Antibody variants against a Thermaceae polyketide cyclase/dehydrase

Target, a polyketide cyclase/dehydrase from Thermaceae (possibly one domain of it): MEYSLESTWALAAPLEAVWVALSDLERWPAWWPVVASVQPLKPGRADGSEAVYRLGGKVELRVCGVKPPESLEFHTETVLARWTLRFEEGTTLLHLSAWGCDDRERFAQAMSAGARGLARYLGVQLLEAGSWSAPNDPSIFP

Starting antibody Fv, with VH and VL each numbered sequentially: VH: QVQLVQSGAEVKKPGASVKVSCKAFGYTFTRHIVHWVRQAPGQGLEWVGWINPKSGETNYAQKFQGRVTMTRDTSISTAYMELSRLRSDDTAVYYCARESYMFGDLRIWGQGTMVTVSS VL: DIQMTQSPSSVSASVGDRVTIACRASESVSELLNWYQQRPGKAPQLLIYAASNLLSGVPSRFSGSGSGTDFTLTINSLQPEDFATYYCQQYDSTRQTFGGGTKLEIK

Computed backbone of the complex, before any changes:
């Protein structure tokens, strides 16, 4: 894949509240409309890394990196993804980079739905959400 | 452009089997679940099952357990559905459809394959 | 498998009318319900995902609502191209199921 798909969500929310909602993958179906179910298959290490989940009964996801409260990395059989969080002036910015995603329109729709869902779940304002494609960065992913 | 192209119409006798193909274009075949959905003449849509093209894992509607087999050949980006011990009430248009990753929606559909089962 | 019941099975309406189509699940599917439009002789097309989210490019006269077991699709100010059959589909279960369909006919 010569590019990644990217998304940024800006929420008027504390960093820790956003991190808790994002890092608890079993709660994703409660706020992310495209996520049907998340079943734990294998417990991870104390930090949550190496945990394995089954999404929607169809796809396995493995958590490969966790740096609370700022970074969550995971992969499926075909997708590698990284969330990065930062806080600026009352706003938490979530940035997702995903490699192996080749349906740009559906990605953008899923990100828009997730951003709105998360804001609703936390009871906060969604200030901005956007998605785009970007050239691969070889320093981050092969 | 993303599309699914299915094999041509088939006429079968009761008791026979049919194998319908679905070739993917314009995307990486192994990254998206493929579903099969049928529609008898004048009737509604009926979900038959899905296959994960990467792993080969399948899941079938209860009604079709034991009669349907879904396979794929990743070297030619093609999914297959085989239905055995055909009955006249298996007469339908059989669609393949692509689910985006695991999001549960069927956005990309093949053109359909008419399978007619008659004595 | 989860049973999906649509009502009415058909409806006659005029251009400009407002139409509401119902879909009921035999058990809760949360908000994990899609709506499709199928024009005669064509494959189905996704309109709405996750109960209420319009797919990009779908006219704003379409809307969806509901959660749990009861869902509706509403079309405001019908246009000639809206005369088609509409299906709901749950995806809460690994074994997905469709409703029986609602045929929207021109009066």
């Amino acid at each position: 894949m010569e590019y990644s798909l990217e998304s940024t969500w800006a929420l008027a929310a504390p960093l820790e509240a956003v991190w808790v909602a994002l890092s608890d993958l079993e709660r994703w179906p409660a706020w992310w409309p495209v996520v049907a179910s998340v079943q734990p298959l294998k417990p991870g290490r104390a930090d949550g890394s190496e945990a394995v989940y089954r999404l929607g009964g169809k796809v396995e996801l493995r958590v490969c990196g966790v740096k609370p409260p700022e970074s969550l990395e995971f992969h499926t059989e075909t997708v590698l993804a990284r969330w990065t969080l930062r806080f600026e002036e009352g706003t938490t910015l979530l940035h997702l980079s995903a490699w192996g995603c080749d349906d740009r329109e559906r990605f953008a729709q899923a990100m828009s739905a997730g951003a709105r869902g998360l804001a609703r779940y936390l009871g906060v304002q969604l200030l901005e959400a956007g998605s785009w494609s970007a050239p691969n960065d070889p320093s981050i992913f092969p | 452009q993303v599309q699914l192209v299915q094999s041509g119409a088939e006429v079968k006798k009761p008791g026979a089997s049919v194998k319908v193909s679905c070739k993917a274009f314009g995307y990486t075949f192994t990254r998206h679940i493929v579903h099969w959905v049928r529609q008898a003449p004048g009737q509604g849509l009926e979900w038959v099952g899905w296959i994960n093209p990467k792993s080969g894992e399948t899941n079938y509607a209860q009604k079709f357990q034991g009669r349907v087999t879904m396979t794929r050949d990743t070297s030619i980006s093609t999914a297959y559905m085989e239905l055995s011990r055909l009955r006249s009430d298996d007469t339908a248009v059989y669609y393949c459809a692509r689910e985006s990753y695991m999001f549960g929606d069927l956005r990309i559909w093949g053109q359909g394959t008419m399978v007619t089962v008659s004595s | 498998d989860i049973q999906m019941t649509q009502s009415p099975s058909s409806v006659s309406a005029s251009v400009g009318d407002r139409v509401t189509i119902a879909c009921r699940a035999s058990e809760s599917v949360s908000e994990l319900l899609n709506w499709y439009q199928q024009r005669p002789g064509k494959a189905p097309q996704l309109l709405i995902y996750a109960a209420s989210n319009l797919l990009s490019g779908v006219p704003s006269r379409f809307s969806g609502s509901g959660s749990g077991t009861d869902f509706t699709l509403t079309i405001n100010s019908l246009q000639p191209e809206d005369f088609a059959t509409y299906y709901c589909q749950q995806y809460d279960s690994t074994r997905q199921t469709f409703g029986g369909g609602t045929k929207l006919e021109i009066k």

All structures and changes in binding described here are predicted by computation, and none is measured.

Round 1. VH Asp105→Tyr replaces a CDR-H3 residue that lies against target Arg106 and forms a salt bridge with it. The swap is predicted to diminish binding greatly. The variant cannot be placed reliably on the target, probably because a bulky, neutral ring cannot supply the charge that pairs with the arginine.

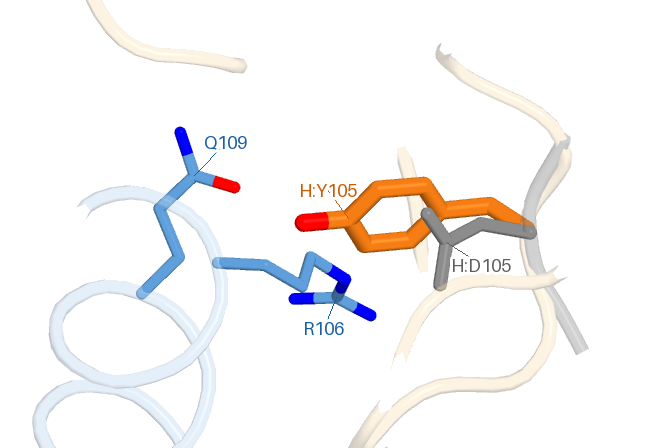
VH Asp105→Tyr overlaid on the baseline pose, with the old side chain in gray, the new one in orange, and target Arg106 and Gln109 in blue. Only one of the repeated predictions is pictured each time, with dashes for its possible hydrogen bonds; the description keeps to bonds found in a majority of the models.

Round 2. In VH Ser55→Tyr / VH Arg107→Phe, the CDR-H2 serine only grazes target Glu77, while the CDR-H3 arginine forms salt bridges with target Asp103 and Glu105. Computed binding goes down sharply, and no dependable complex emerges. Losing the salt bridges is the likelier cause, though neither swap is tested alone.

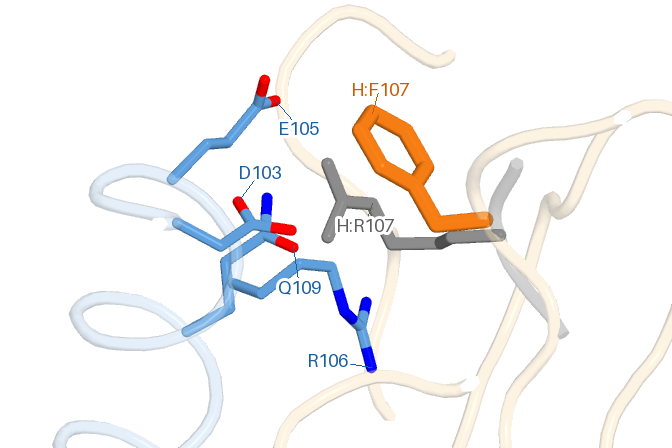
VH Arg107→Phe with target Asp103, Glu105, Arg106 and Gln109.

Round 3. VH Glu99→Gln / VL Ser56→Gln alters a CDR-H3 glutamate salt-bridged to target Lys58 and a CDR-L2 serine at the fringe of target Glu105 and Gln109. The predicted effect is strongly negative, leaving the binding geometry uncertain. Glutamine keeps roughly the shape of glutamate without its charge, which suggests that Lys58 needs an acidic partner, although the VL swap may contribute.

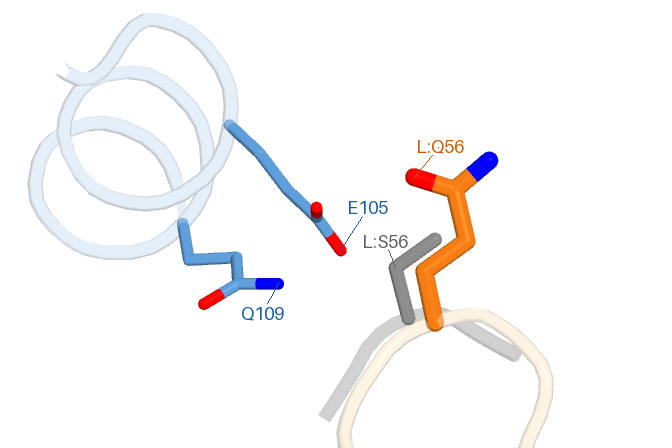
VL Ser56→Gln overlaid on the baseline pose, near target Glu105 and Gln109.

Round 4. VL Tyr91→Glu replaces a CDR-L3 tyrosine that hydrogen-bonds to the backbone of target Pro33. The swap is predicted to boost binding greatly, and it enters the baseline. The glutamate forms a salt bridge with target Arg106, joining VH Asp105, and this second acid beside the helical arginine probably outweighs the lost hydrogen bond. VH Tyr101 also rearranges, trading contacts along target Cys101 to Asp103 for hydrogen bonds to target Thr76 and Thr78 and packing against Val79.

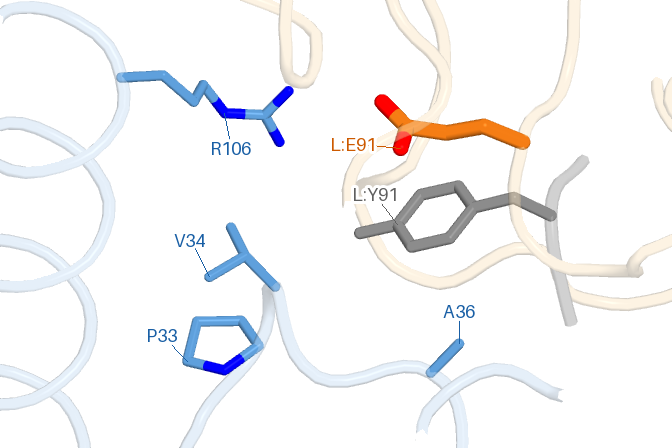
VL Tyr91→Glu with target Pro33, Val34, Ala36 and Arg106.

Round 5. VH Asp105→Glu / VL Ala50→Val lengthens an acid paired with target Arg106 and enlarges a CDR-L2 residue that just reaches target Val34, Arg106 and Gln109. The pair is disfavored by the calculation. VH Glu105 keeps the salt bridge and VL Val50 rests against Val34, but VH Arg107 loses its bridge to target Glu105 and VL Ser30 its bond to the target Pro33 backbone. Despite gains elsewhere, the added bulk may displace these neighbors, and either swap could be responsible.

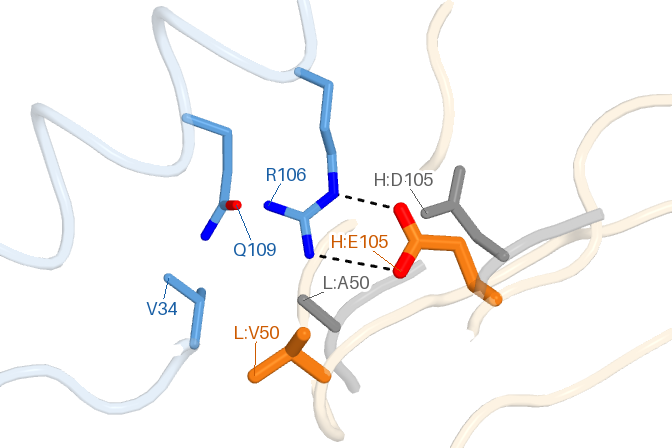
VH Asp105→Glu / VL Ala50→Val with target Val34, Arg106 and Gln109.

Round 6. VH Tyr101→Leu changes the CDR-H3 residue that hydrogen-bonds to target Thr76 and Thr78, leans on Val79 and makes a backbone bond to Asp103. Computed binding goes down by a wide margin. Leucine sits instead against target Glu2, Cys101 and Asp102, and VH Arg98 loses its salt bridge to target Asp103. Tyrosine's reach and hydroxyl seem to anchor CDR-H3 on the threonine-bearing loop in a way that leucine cannot.

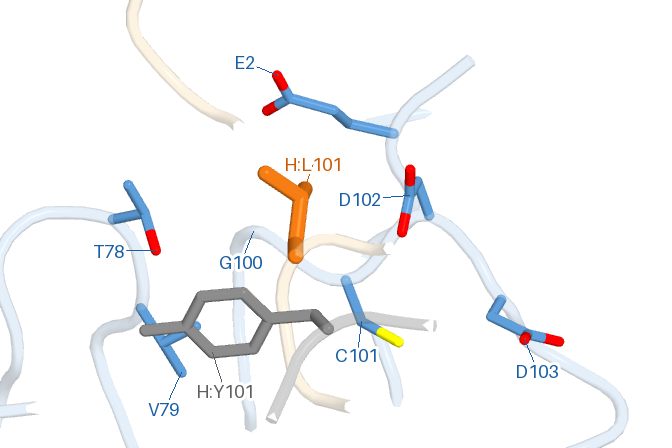
VH Tyr101→Leu with target Glu2, Thr78, Val79 and Gly100 through Asp103.

Round 7. VH Ser100→Trp / VL Ala50→Glu replaces a CDR-H3 serine resting against target Arg106 and the alanine at the edge of target Val34, Arg106 and Gln109. The calculation strongly disfavors the pair. Tryptophan contacts target Asp102, Asp103, Arg106 and Phe107, and the glutamate bridges to Arg106. However, VH Tyr101 loses its bonds to target Thr78 and Asp103, and VH Arg107 its bridge to target Glu105. The large ring may gain contacts by distorting CDR-H3, though a third acid around Arg106 could also be costly.

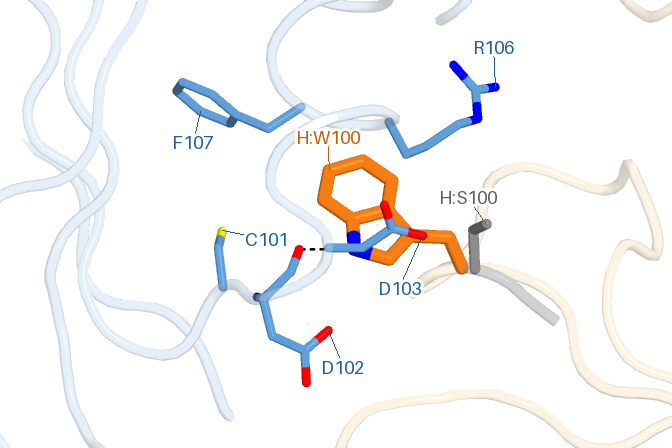
VH Ser100→Trp with target Cys101, Asp102, Asp103, Arg106 and Phe107.

Round 8. VL Glu91→Arg reverses the charge of the CDR-L3 residue paired with target Arg106. The predicted effect is large and negative, and the complex cannot be modelled with confidence. Repulsion from Arg106 would fit the order seen at this position, with glutamate ahead of both neutral tyrosine and arginine.

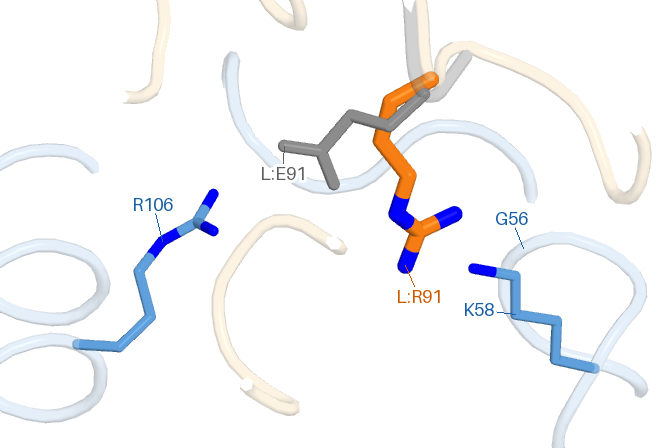
VL Glu91→Arg overlaid on the baseline pose, with target Gly56, Lys58 and Arg106.

Round 9. VL Leu54→Arg adds a positive charge at a CDR-L2 position in marginal contact with target Glu105. Computed binding is essentially unchanged, and the baseline stands. The arginine is just as peripheral, apparently too distant to form a salt bridge. VH Tyr101 loses its hydrogen bond to target Thr78, so that bond alone seems dispensable.

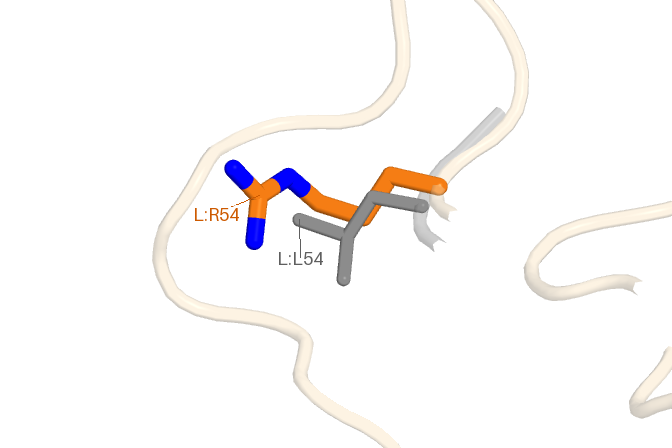
VL Leu54→Arg, with no target residue near enough to be drawn.

Round 10. VH Arg31→Tyr replaces a CDR-H1 residue lying over target Thr78 and Gly100. The swap is predicted to diminish binding substantially. Tyrosine keeps both contacts and adds target Met1, while hydrogen bonds disappear between VL Ser30 and target Pro33 and between VL Gln96 and target Lys58. The local contacts do not explain so large a drop.

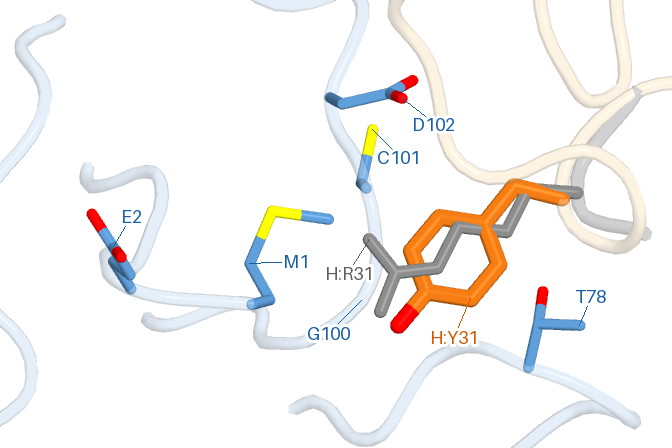
VH Arg31→Tyr with target Met1, Glu2, Thr78 and Gly100 through Asp102.

Round 11. VH Ser100→Asp puts an acid where serine touches target Arg106. Computed binding goes down steeply, with no trustworthy structure for the complex. Although an acid might pair with Arg106, target Asp103 is also close and may repel it. Together with round 7, this suggests a site suited to a small, neutral side chain.

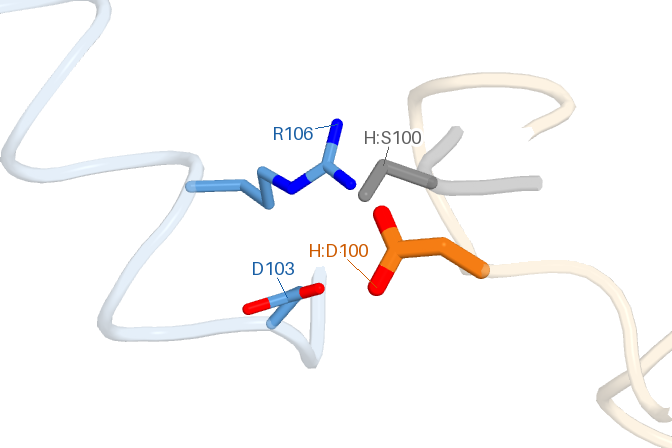
VH Ser100→Asp with target Asp103 and Arg106.

Round 12. VH Phe103→Gln removes a CDR-H3 ring nestled against target Val34, Arg106 and Ala110. The swap is heavily disfavored by the calculation. Glutamine hydrogen-bonds to Arg106 but no longer meets Val34 or Ala110. The polar bond probably cannot make up for uncovering this nonpolar patch between loop and helix.

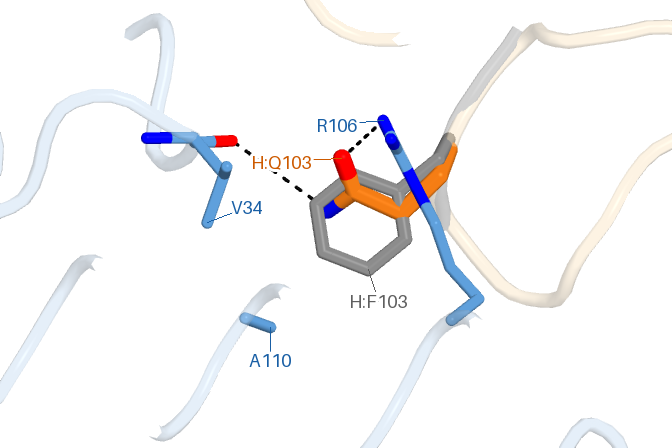
VH Phe103→Gln with target Val34, Arg106 and Ala110.

Round 13. VL Ala50→Phe places a ring where alanine skims target Val34, Arg106 and Gln109. The predicted effect is about neutral, so alanine stays. Phenylalanine settles against target Val34, Gln109 and Ala110, but VH His32 and VH Asn52 lose their hydrogen bonds to target Asp102 and Glu77, respectively. Gains and losses may cancel, and bulk alone at this position is unlikely to explain rounds 5 and 7.

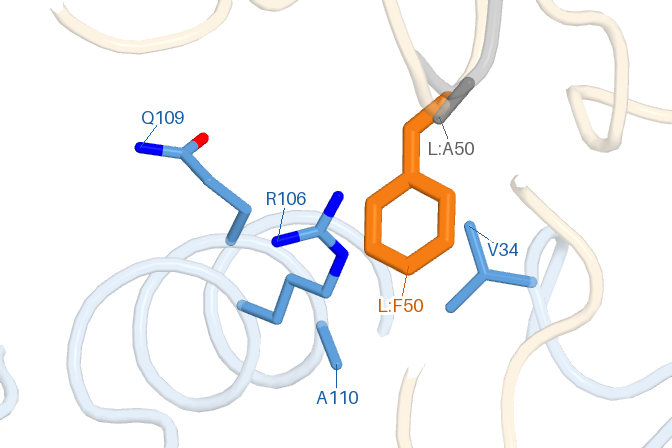
VL Ala50→Phe with target Val34, Arg106, Gln109 and Ala110.

Round 14. VH Asn52→Val / VH Met102→Ile changes a CDR-H2 asparagine hydrogen-bonded to target Glu77 and a CDR-H3 methionine in light contact with target Leu55 and Val59. Computed binding goes down. Valine cannot make the hydrogen bond, and the shorter, branched isoleucine only brushes Leu55. Either loss could account for the result.

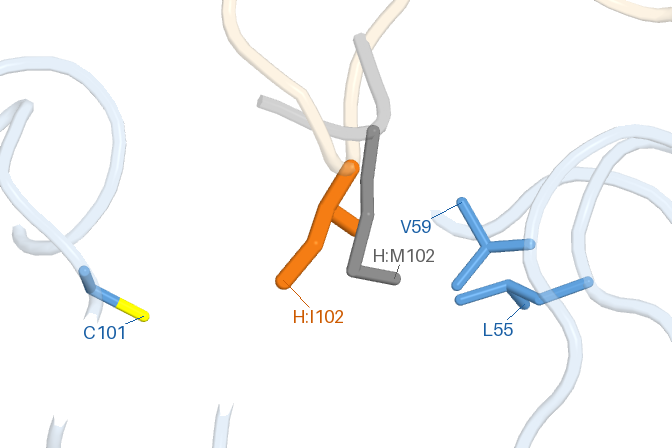
VH Met102→Ile with target Leu55, Val59 and Cys101.

Round 15. VL Leu55→Lys replaces a CDR-L2 leucine that scarcely reaches target Glu105. The predicted effect is positive, and the swap joins the baseline. Lysine forms no salt bridge, but the backbone of VL Ser56 now hydrogen-bonds to Glu105 in place of VL Tyr49, and VH Arg107 no longer crowds the like-charged target Arg106. The benefit may come from these adjustments or from longer-range attraction to the glutamate.

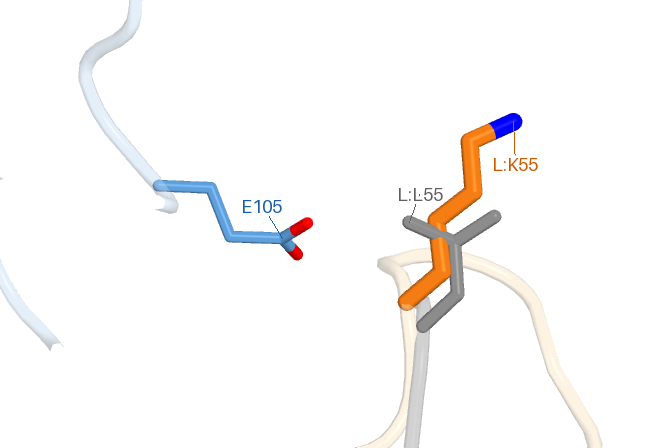
VL Leu55→Lys with target Glu105.

Round 16. In VH Arg31→His / VL Asp92→Tyr, the arginine now lies over target Thr78 and Gly100, bonds to the Gly100 backbone and bridges to Asp102, while the CDR-L3 aspartate grazes target Ala36. The pair is favored by the calculation and carried forward. Histidine gives up the salt bridge but keeps the other contacts, and tyrosine covers Ala36. The added nonpolar contact may help, and compact histidine may fit where tyrosine did not in round 10, but the two contributions cannot be separated.

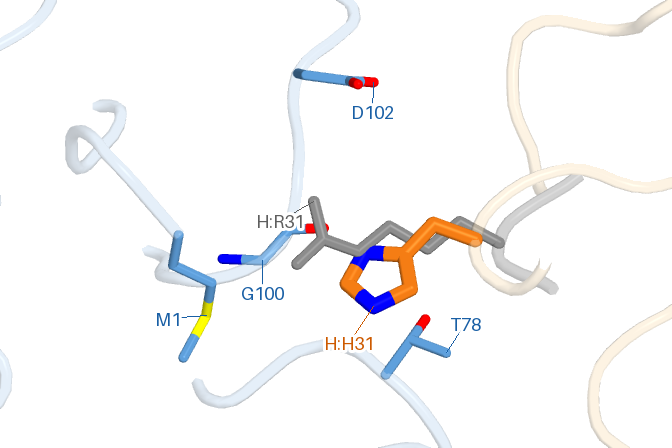
VH Arg31→His with target Met1, Thr78, Gly100 and Asp102.

Round 17. VH Arg98→Leu / VL Tyr49→Arg replaces a CDR-H3 arginine salt-bridged to target Asp103 and a framework tyrosine lying along target Glu105, Arg106 and Gln109. The pair is predicted to diminish binding severely, so the baseline holds. No reliable binding mode is found. Plausible causes are the missing salt bridge and a new positive charge beside Arg106.

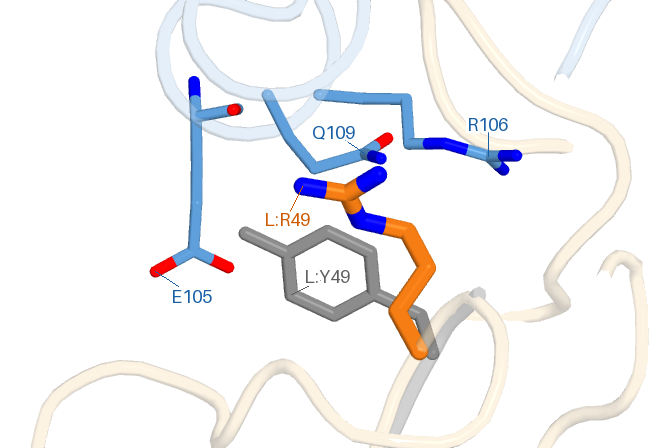
VL Tyr49→Arg overlaid on the baseline pose, with target Glu105, Arg106 and Gln109.

The best design is the baseline from round 16, carrying VH Arg31→His / VL Leu55→Lys / VL Tyr91→Glu / VL Asp92→Tyr. Its predicted binding is far better than that of the start, and its interface is modelled with confidence.

Final sequence: VH: QVQLVQSGAEVKKPGASVKVSCKAFGYTFTHHIVHWVRQAPGQGLEWVGWINPKSGETNYAQKFQGRVTMTRDTSISTAYMELSRLRSDDTAVYYCARESYMFGDLRIWGQGTMVTVSS VL: DIQMTQSPSSVSASVGDRVTIACRASESVSELLNWYQQRPGKAPQLLIYAASNLKSGVPSRFSGSGSGTDFTLTINSLQPEDFATYYCQQEYSTRQTFGGGTKLEIK

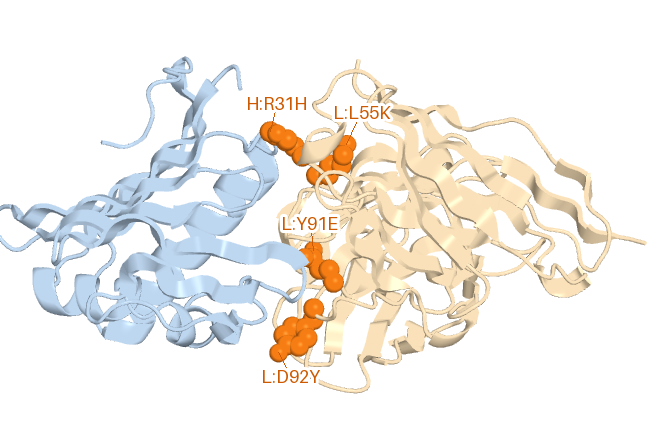
The whole final complex, with the target in pale blue, the binder in pale orange and the side chains that differ from the start as orange spheres.

The predictions favor a binder organized around target Arg106, with acids at VL 91 and VH 105, a small neutral residue at VH 100, and phenylalanine at VH 103 covering target Val34 and Ala110. They also favor tyrosine at VH 101, which finally rests against target Val59 and Val79. Paired swaps suggest, less firmly, keeping VH Glu99 for target Lys58, VH Arg98 and VH Arg107 for target Asp103 and Glu105, VH Asn52 for target Glu77, and VL Tyr49 along the target helix. At the rim, the calculation prefers lysine at VL 55, and VH His31 together with VL Tyr92.

The predictions argue against breaking the CDR-H3 salt bridges, placing positive charge next to target Arg106, putting an acid or perhaps a large ring at VH 100, and using tyrosine at VH 31. Extra contacts bring no expected benefit when they unsettle the ones that carry the interface.